User: What chemical problem does this site on an M67 family peptidase from Chloroflexota pose for an antibody Fv?

Target: MRCLGCSDLDAMSVVFRLRKKHWQQMRADAAHKAPEEACGLVAGLEGTSTKVYAVENSLHSPVKFRMDAQQQVDAFLKIEKKGWELAAIYHSHPNGPETPSITDIAEAAYPDVIHLIWSGLNGEWQCRGFIIRQGAFVEIGLEVLDQE

Starting design: VH: EVQLQQSGPELVQPGASVKISCKTSGYIFHSGRMHWVKQSHGKSLEWIGGILPMIGYESYKQSFKDKATLTVDKSSSTAYMELNSLTSEDSAVYYCATNRYGYWGQGTLVTVSA VL: DILLTQSPAILSVSPGERVSFSCRASQSVDDDLHWFQQRINGSPRLLIEYPSTLASGIPSRFSGSGSGTDFTLTINSVESEDIADYYCQQSGGDVLTFGSGTKLEIK

Predicted complex (target, then binder):
């Protein structure tokens, strides 16, 4: 007998809801920062995005990212003050892969946070969501909401 | 269900140090700041400080900057507070709380014997 | 640090009465003011997030109002389970602070 609660909570049923304007903000940031990796924080409440905080990639690298420390602190404090919480982090892979890279998996320090990965193959951007744990990842569902 | 389970009561001598743990479950540990609050018996609540587990950013009330040290163990989703150079004025119940204070630990009684 | 002054220190009321708790900040905290309940031997519990938003699971007899420097928590009709200490807390400055507290007693 499996633990139904454990299975259901960790399962493929996880869906993160992105308001369209937040999805568009991340895409625009990824496109603007290319060929360097863009990154940032996504605030949310009850599984739905509330605001996007684009953050400087202090490495200025096309294959790695490190969010600027002070901008991270500033974003977290703003999120806290609004009564929101961190729902996801995002970064971009301008030239792929569409899934977490070996580096993303090896350096994942946030096992319970959703990772949004923007891939920009041939200038066409797409976003996929993942949870990264212990050298592996599981894809989650993303739902883009049309309401403003 | 979110739970914050703190370590048990501590009876310590003046001048010693104590480290209190706060293990979280059912909570996204990296979603915001973990907070620590002091309450001396029969007294008001006093914010000690908070820590952002994702980036290790620590913030303290000025009066606690030389008294408390906040750390985390990301792999176990556990926050810690170490209190040093204990005096009788440090005898209190200490709470951990989540971002936005929606969930609180059960409290840890620290008694500094004369 | 932003000081939060709660008055009175003790409220003594009969069951069913309407009661109000006052919290004044030494400087404006905009809407970054919250209310907590703590029963004897219990951990604090969030009652009202921001001046007027009831936290999950809190009975509708609780309400809050105010902005800037003057805030009020109200219990419409006090029940025996409401015997507790009540604290306001601000999150508008760099350092978070709690008020001195008001003890609610039932006659």
């Amino acid at each position: 007998m499996r633990c139904l609660g454990c299975s259901d909570l960790d399962a493929m049923s996880v869906v993160f809801r992105l308001r369209k304007k937040h999805w568009q903000q991340m895409r625009a940031d990824a496109a603007h920062k290319a060929p360097e990796e863009a990154c940032g924080l996504v605030a949310g409440l009850e599984g739905t995005s509330t605001k996007v905080y684009a953050v400087e990639n202090s490495l200025h690298s096309p294959v790695k990212f490190r969010m600027d420390a002070q901008q991270q602190v500033d974003a977290f404090l703003k999120i806290e003050k609004k009564g929101w919480e961190l729902a996801a982090i995002y970064h971009s892979h301008p030239n792929g892969p569409e899934t977490p890279s070996i580096t993303d998996i090896a350096e994942a320090a946030y096992p319970d946070v959703i990772h949004l990965i923007w891939s920009g193959l041939n200038g066409e951007w797409q976003c996929r969501g993942f949870i990264i744990r212990q050298g592996a990842f599981v894809e989650i569902g993303l739902e883009v909401l049309d309401q403003e | 269900e979110v739970q914050l389970q703190q370590s048990g009561p501590e009876l310590v001598q003046p001048g010693a140090s104590v480290k209190i743990s706060c293990k979280t479950s059912g909570y996204i540990f990296h979603s915001g700041r973990m907070h620590w609050v002091k309450q001396s018996h029969g007294k008001s609540l006093e914010w000690i400080g908070g820590i952002l587990p994702m980036i290790g950013y620590e913030s303290y009330k000025q009066s606690f900057k030389d008294k408390a040290t906040l750390t985390v163990d990301k792999s176990s989703s556990t926050a810690y507070m170490e209190l040093n150079s204990l005096t009788s004025e440090d005898s209190a119940v200490y709470y951990c709380a989540t971002n936005r204070y929606g969930y609180w630990g059960q409290g840890t009684l620290v008694t500094v014997s004369a | 640090d932003i000081l939060l002054t709660q008055s009175p220190a003790i409220l003594s009321v009969s069951p069913g009465e309407r009661v109000s708790f006052s919290c004044r900040a030494s400087q404006s905290v905009d809407d970054d003011l919250h209310w907590f309940q703590q029963r004897i031997n219990g951990s604090p519990r969030l009652l009202i997030e921001y001046p007027s938003t009831l936290a999950s699971g809190i009975p509708s007899r609780f309400s809050g109002s105010g902005s800037g420097t003057d805030f009020t928590l109200t219990i419409n009709s006090v029940e025996s389970e409401d015997i507790a200490d009540y604290y306001c807390q601000q999150s508008g400055g760099d350092v978070l602070t709690f008020g001195s507290g008001t003890k609610l007693e039932i006659k």

Expert: The site mixes greasy and charged groups, so a binder must cover the former without stranding the latter. A target helix presents Val73, Phe76 and Leu77 alongside Glu80 and Lys81. Nearby lie exposed backbone at Gly83, a strand carrying Glu85 and Leu86, and a loop from Tyr110 to Val113.

Every structure here is a model, and every binding outcome a prediction rather than a measurement. H: and L: mark the binder's heavy and light chains, each numbered sequentially, and unprefixed residues are the target's. Each variant is compared with the parent, the best design so far.

User: What happens with H:I55A and H:R100S?

Expert: The pair is predicted to be tolerated, with little change, and the parent stays. H:Ile55 packs against Gln72 and Val73, which alanine only grazes. H:Arg100 hydrogen-bonds to the Gly83 backbone, while serine merely brushes Glu85. New packing of H:Met54 on Leu86 may offset these losses.

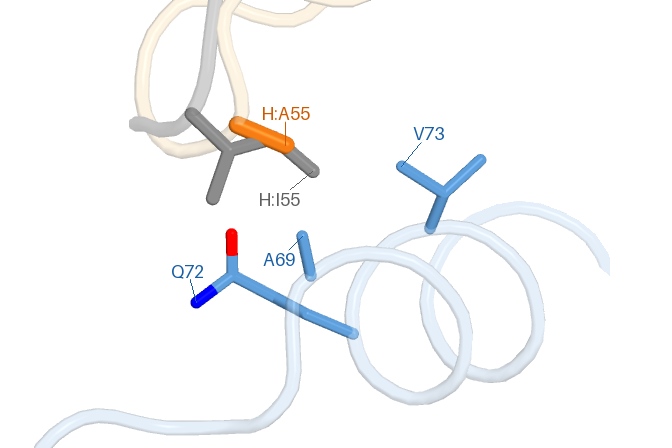
H:I55A near Gln72 and Val73, with the old side chain gray, the new one orange and target residues blue. In every panel, a dashed line is a polar contact in that particular model; the text counts only contacts that most of the models share.

User: And H:I28Y with H:Y57L?

Expert: This variant is predicted to diminish binding sharply. In the parent, H:Ile28 rests on Asp112 and H:Tyr57 on Val73. The variant has no reliable modelled pose, so the cause is unclear.

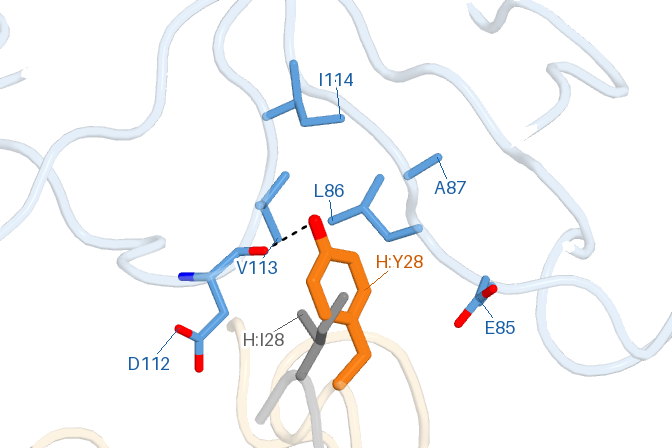
H:I28Y near Leu86, Asp112 and Val113.

User: What about H:S31A and H:R33Q?

Expert: Together they are predicted to be very damaging, leaving no dependable pose. H:Ser31 bonds to Leu86 backbone to backbone, which alanine could also do. Glutamine cannot reproduce the salt bridge from H:Arg33 to Glu80, making it the likelier culprit.

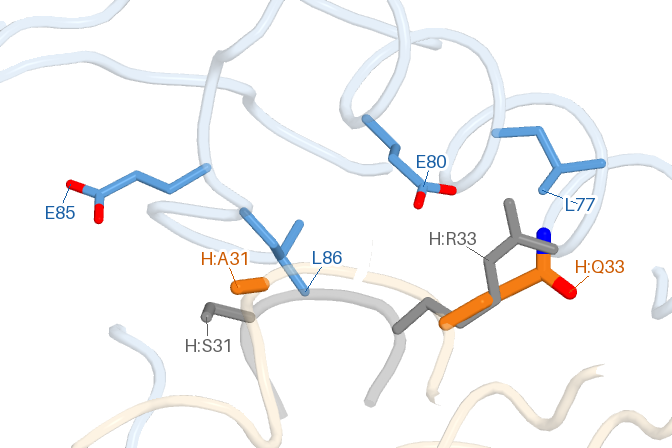
H:R33Q and H:S31A near Glu80 and Leu86.

User: How do H:Y27E and H:H35N fare?

Expert: They are predicted to diminish binding. H:Tyr27 skims Asp112 and H:His35 hydrogen-bonds to Glu80, but neither replacement holds a steady contact. H:His30 also leaves Tyr110, though H:Met54 gains Leu86. Asparagine may be too short to reach Glu80.

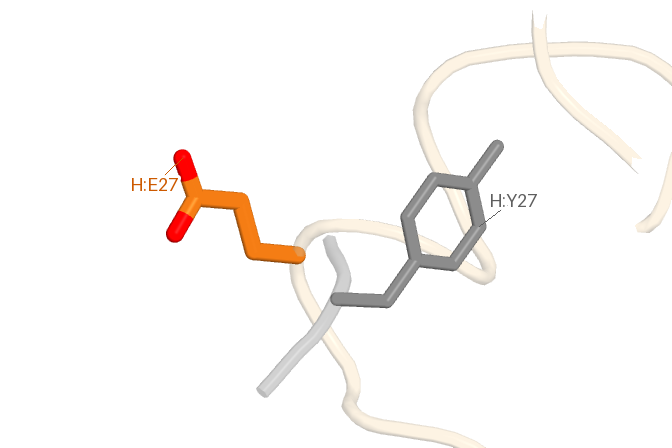
H:Y27E, with the old binder overlaid on the new pose and no target residue close enough to draw.

User: What of H:R33L with H:Y57D?

Expert: The combination is predicted to be severely damaging, and its placement is uncertain. Leucine cannot form a salt bridge with Glu80, and aspartate brings a charge where H:Tyr57 covers Val73. Either mismatch could be responsible.

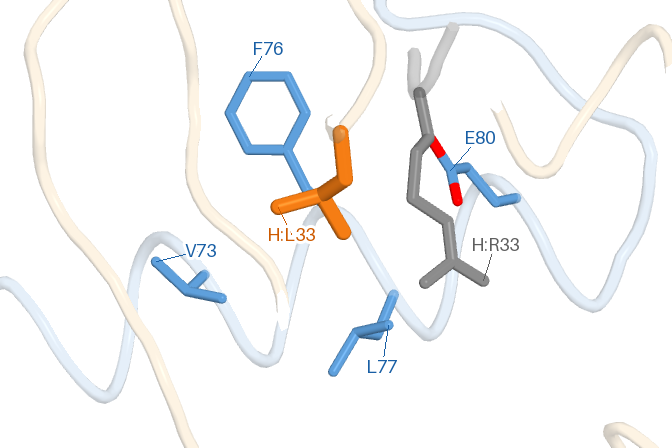
H:R33L near Leu77 and Glu80.

User: And H:I28N with L:D32Y?

Expert: This variant is predicted to boost binding and becomes the parent. H:Asn28 trades packing on Asp112 for light touches on Leu86, Asp112 and Val113. L:Tyr32 replaces a salt bridge to Lys81 with packing against it. Meanwhile, the L:Gly92 backbone gains a hydrogen bond to Lys81, and H:Met54 packs on Leu86. Covering lysine's hydrocarbon stem may be worth more than an exposed ion pair, though neither edit is isolated.

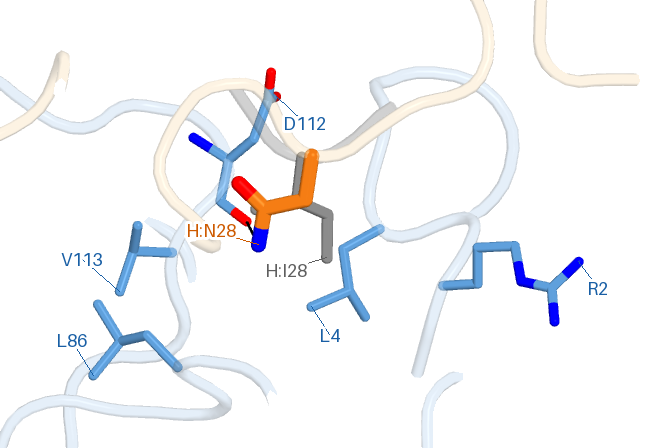
H:I28N near Leu86, Asp112 and Val113.

User: What do H:L52V and H:R100Y do?

Expert: They are predicted to diminish binding greatly, and no trustworthy pose emerges. Valine may fall short of Phe76, which H:Leu52 contacts. Since serine is tolerated at H:100 in another pairing, any harm from tyrosine may reflect its bulk more than the lost bond to Gly83.

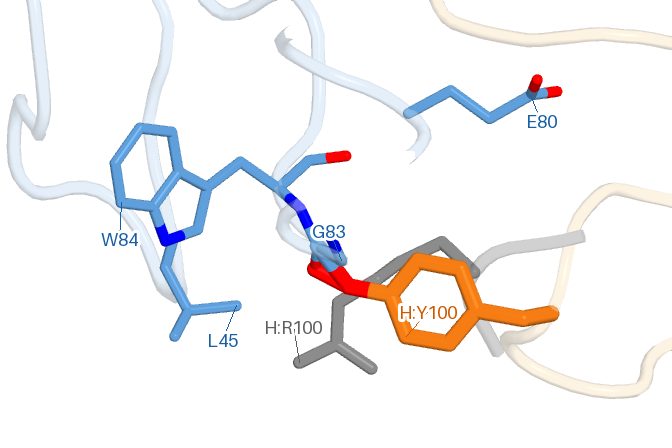
H:R100Y near Glu80, Gly83 and Trp84.

User: How about L:G92N and L:L96W?

Expert: These edits are predicted to be advantageous, and both carry forward. L:Asn92 hydrogen-bonds to Lys81, previously reached by the glycine backbone. L:Leu96 has no steady contact, whereas the larger tryptophan packs against Glu80. The pair plausibly encloses the helix's charged residues more fully.

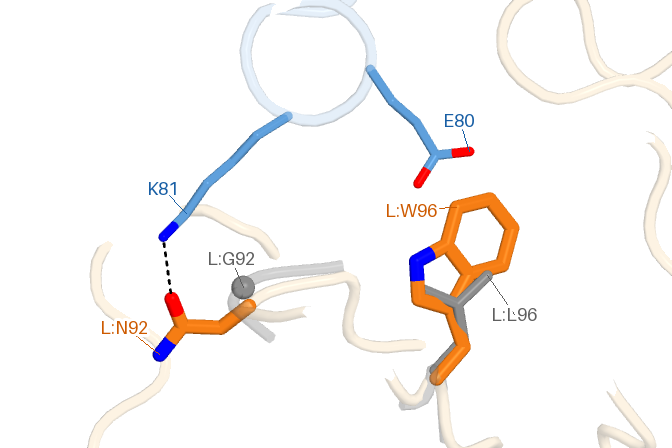
L:G92N and L:L96W beside Glu80 and Lys81.

User: And H:I55P with H:Y57K?

Expert: The pair is predicted to be damaging. H:Ile55 now covers Gln72, Val73 and Phe76, but proline reaches Ala69 and Val73. H:Lys57 keeps the tyrosine's contact with Val73. Amid other rearrangements, H:Met54 loses Phe76 and Leu86, so poorer coverage of that greasy patch may explain the decline.

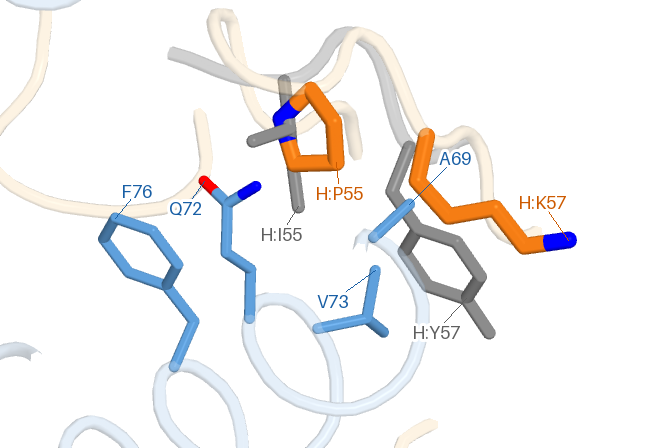
H:I55P and H:Y57K near Ala69, Val73 and Phe76.

User: What comes of H:H30T and H:M54R?

Expert: Binding is predicted to diminish steeply. H:Thr30 packs on Tyr110, whereas histidine contacts Val113. H:Arg54 retains methionine's packing on Phe76, Ile89 and Tyr110 and adds a hydrogen bond to Gln72, but loses Leu86. Placing a charge among these hydrophobic groups probably costs more than the bond repays, although threonine may contribute.

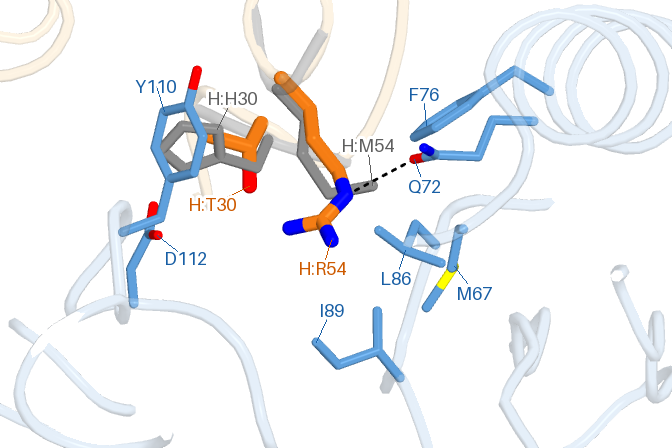
H:M54R and H:H30T near Gln72, Phe76 and Tyr110.

User: What about H:N28L and L:D94Q?

Expert: This variant is predicted to be tolerated, about level with the parent, which stays. Like asparagine, H:Leu28 only grazes the target, while L:Gln94 turns a faint touch on Leu77 into packing. H:Phe29 and H:His30 gain hydrogen bonds to Asp112, but H:His30 leaves Val113. The changes seem to cancel.

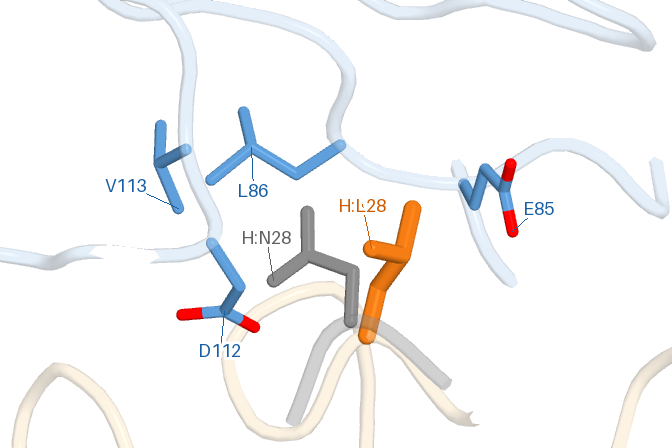
H:N28L near Glu85 and Asp112.

User: And H:I55L with H:R100K?

Expert: These conservative edits are predicted to diminish binding. H:Leu55 keeps Gln72 and Val73 but loses Phe76. H:Lys100 still bonds to the Gly83 backbone, packing there instead of on Glu85, and H:Met54 loses Ile89. Looser packing may matter, but the earlier tolerance of alanine and serine here leaves the explanation incomplete.

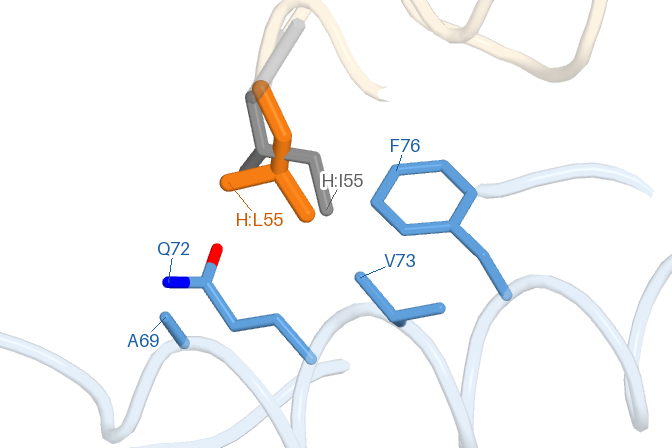
H:I55L near Gln72, Val73 and Phe76.

User: How do H:G32L and H:L52F turn out?

Expert: They are predicted to boost binding, giving a new parent. H:Gly32 hardly reaches Phe76, whereas leucine packs on Glu85. H:Phe52 extends leucine's contact with Phe76 to Leu77 and Glu80. H:Ser31 also settles against Leu86 and L:Asp94 against Leu77, though H:Met54 loses Ile89. Both larger side chains appear to fill available space.

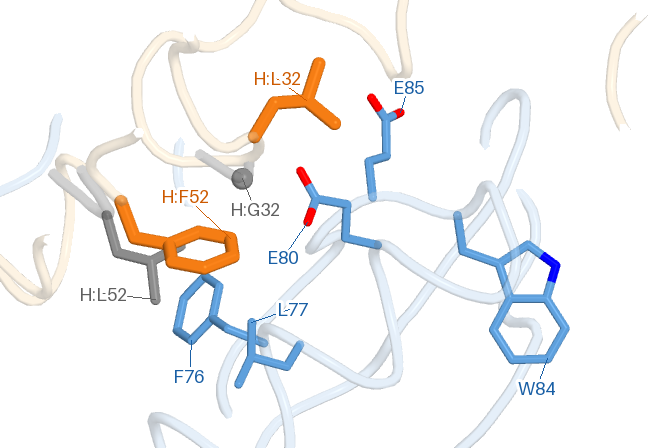
H:L52F and H:G32L near Phe76, Leu77, Glu80 and Glu85.

User: What happens with H:S31H and L:G93M?

Expert: The variant is predicted to be damaging. H:His31 abandons serine's backbone bond and packing with Leu86 for the Asp112 backbone and Val113. L:Met93 loses glycine's faint touch on Lys81. H:Leu32 leaves Glu85 and L:Trp96 leaves Glu80, suggesting a shift that new hydrogen bonds to Asp112 and Lys82 cannot repay.

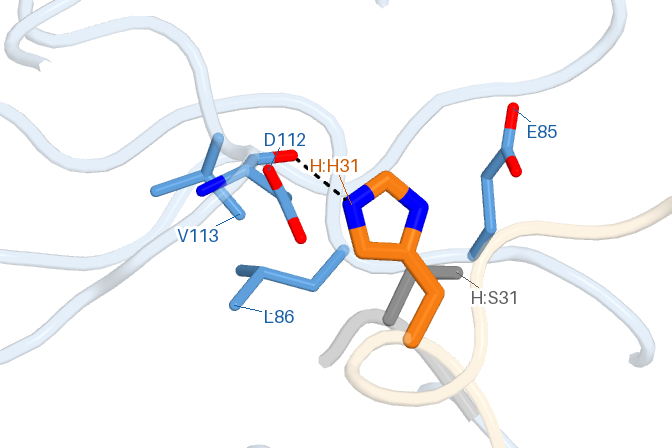
H:S31H near Leu86, Asp112 and Val113.

User: And H:R33K with L:Y32R?

Expert: Together they are predicted to be highly damaging. H:Lys33 preserves the salt bridge and packing with Glu80. L:Arg32 swaps tyrosine's packing on Lys81 for a bond to its backbone and packing on Lys82. L:Tyr50 loses its hydrogen bonds to the backbone from Lys81 to Gly83. That disruption, with a positive charge beside lysines, points toward the light-chain edit without proving it.

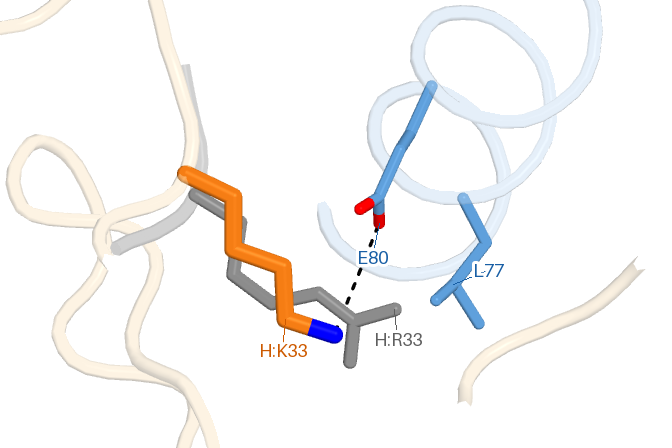
H:R33K near Leu77 and Glu80.

User: What about H:F52W and L:Y32E?

Expert: This pair is predicted to diminish binding substantially. H:Trp52 keeps Phe76 and Glu80 but loses Leu77. L:Glu32 packs on Lys81, as tyrosine does, without forming a salt bridge. Tryptophan may fit poorly and glutamate may cover lysine less well, but the contacts hardly explain so large a drop.

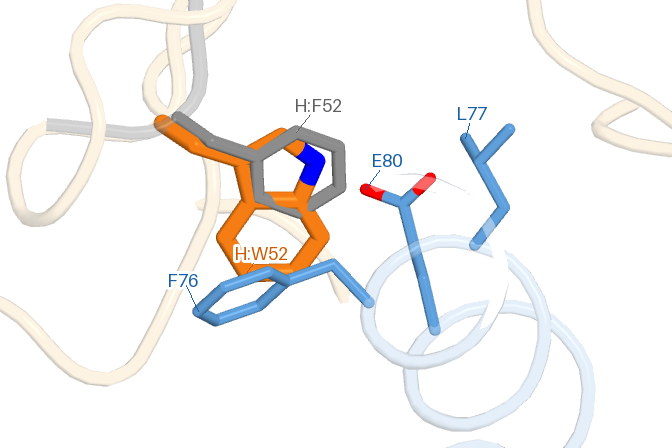
H:F52W near Phe76, Leu77 and Glu80.

User: Which design is best overall?

Expert: The one carrying H:I28N, H:G32L, H:L52F, L:D32Y, L:G92N and L:L96W. It is predicted to bind far better than the start, with a confidently modelled interface.

Final design: VH: EVQLQQSGPELVQPGASVKISCKTSGYNFHSLRMHWVKQSHGKSLEWIGGIFPMIGYESYKQSFKDKATLTVDKSSSTAYMELNSLTSEDSAVYYCATNRYGYWGQGTLVTVSA VL: DILLTQSPAILSVSPGERVSFSCRASQSVDDYLHWFQQRINGSPRLLIEYPSTLASGIPSRFSGSGSGTDFTLTINSVESEDIADYYCQQSNGDVWTFGSGTKLEIK

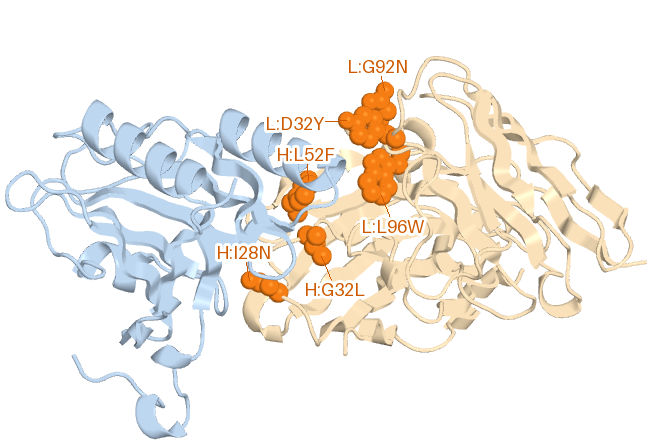
The final complex, with the target pale blue, the binder pale orange and side chains that differ from the start as orange spheres.

User: So what does this target want from a binder?

Expert: The predictions favor enclosing the helix's charged residues and covering its greasy face, though paired edits make individual preferences tentative. Glu80 is best served by positive H:Arg33, hydrogen-bonding H:His35 and aromatic L:Trp96. Lys81 suits aromatic L:Tyr32 and polar L:Asn92, with L:Tyr50 and H:Arg100 bonding to the nearby backbone.

The surface around Val73, Phe76 and Leu77 favors hydrophobic side chains: H:Phe52, H:Met54, H:Ile55 and H:Tyr57. Along the strand, small H:Ser31 pairs with the Leu86 backbone and H:Leu32 packs on Glu85. H:Asn28 bonds to the Asp112 backbone in the final model, although leucine is tolerated there.

The predictions disfavor variants that remove the charge at H:33, put a charge at H:54, H:57 or L:32, or bring bulky rings to H:28, H:31 or H:100. At H:52, variants with either smaller valine or larger tryptophan fare poorly. Extra hydrogen bonds are not expected to help when they come at the cost of established packing.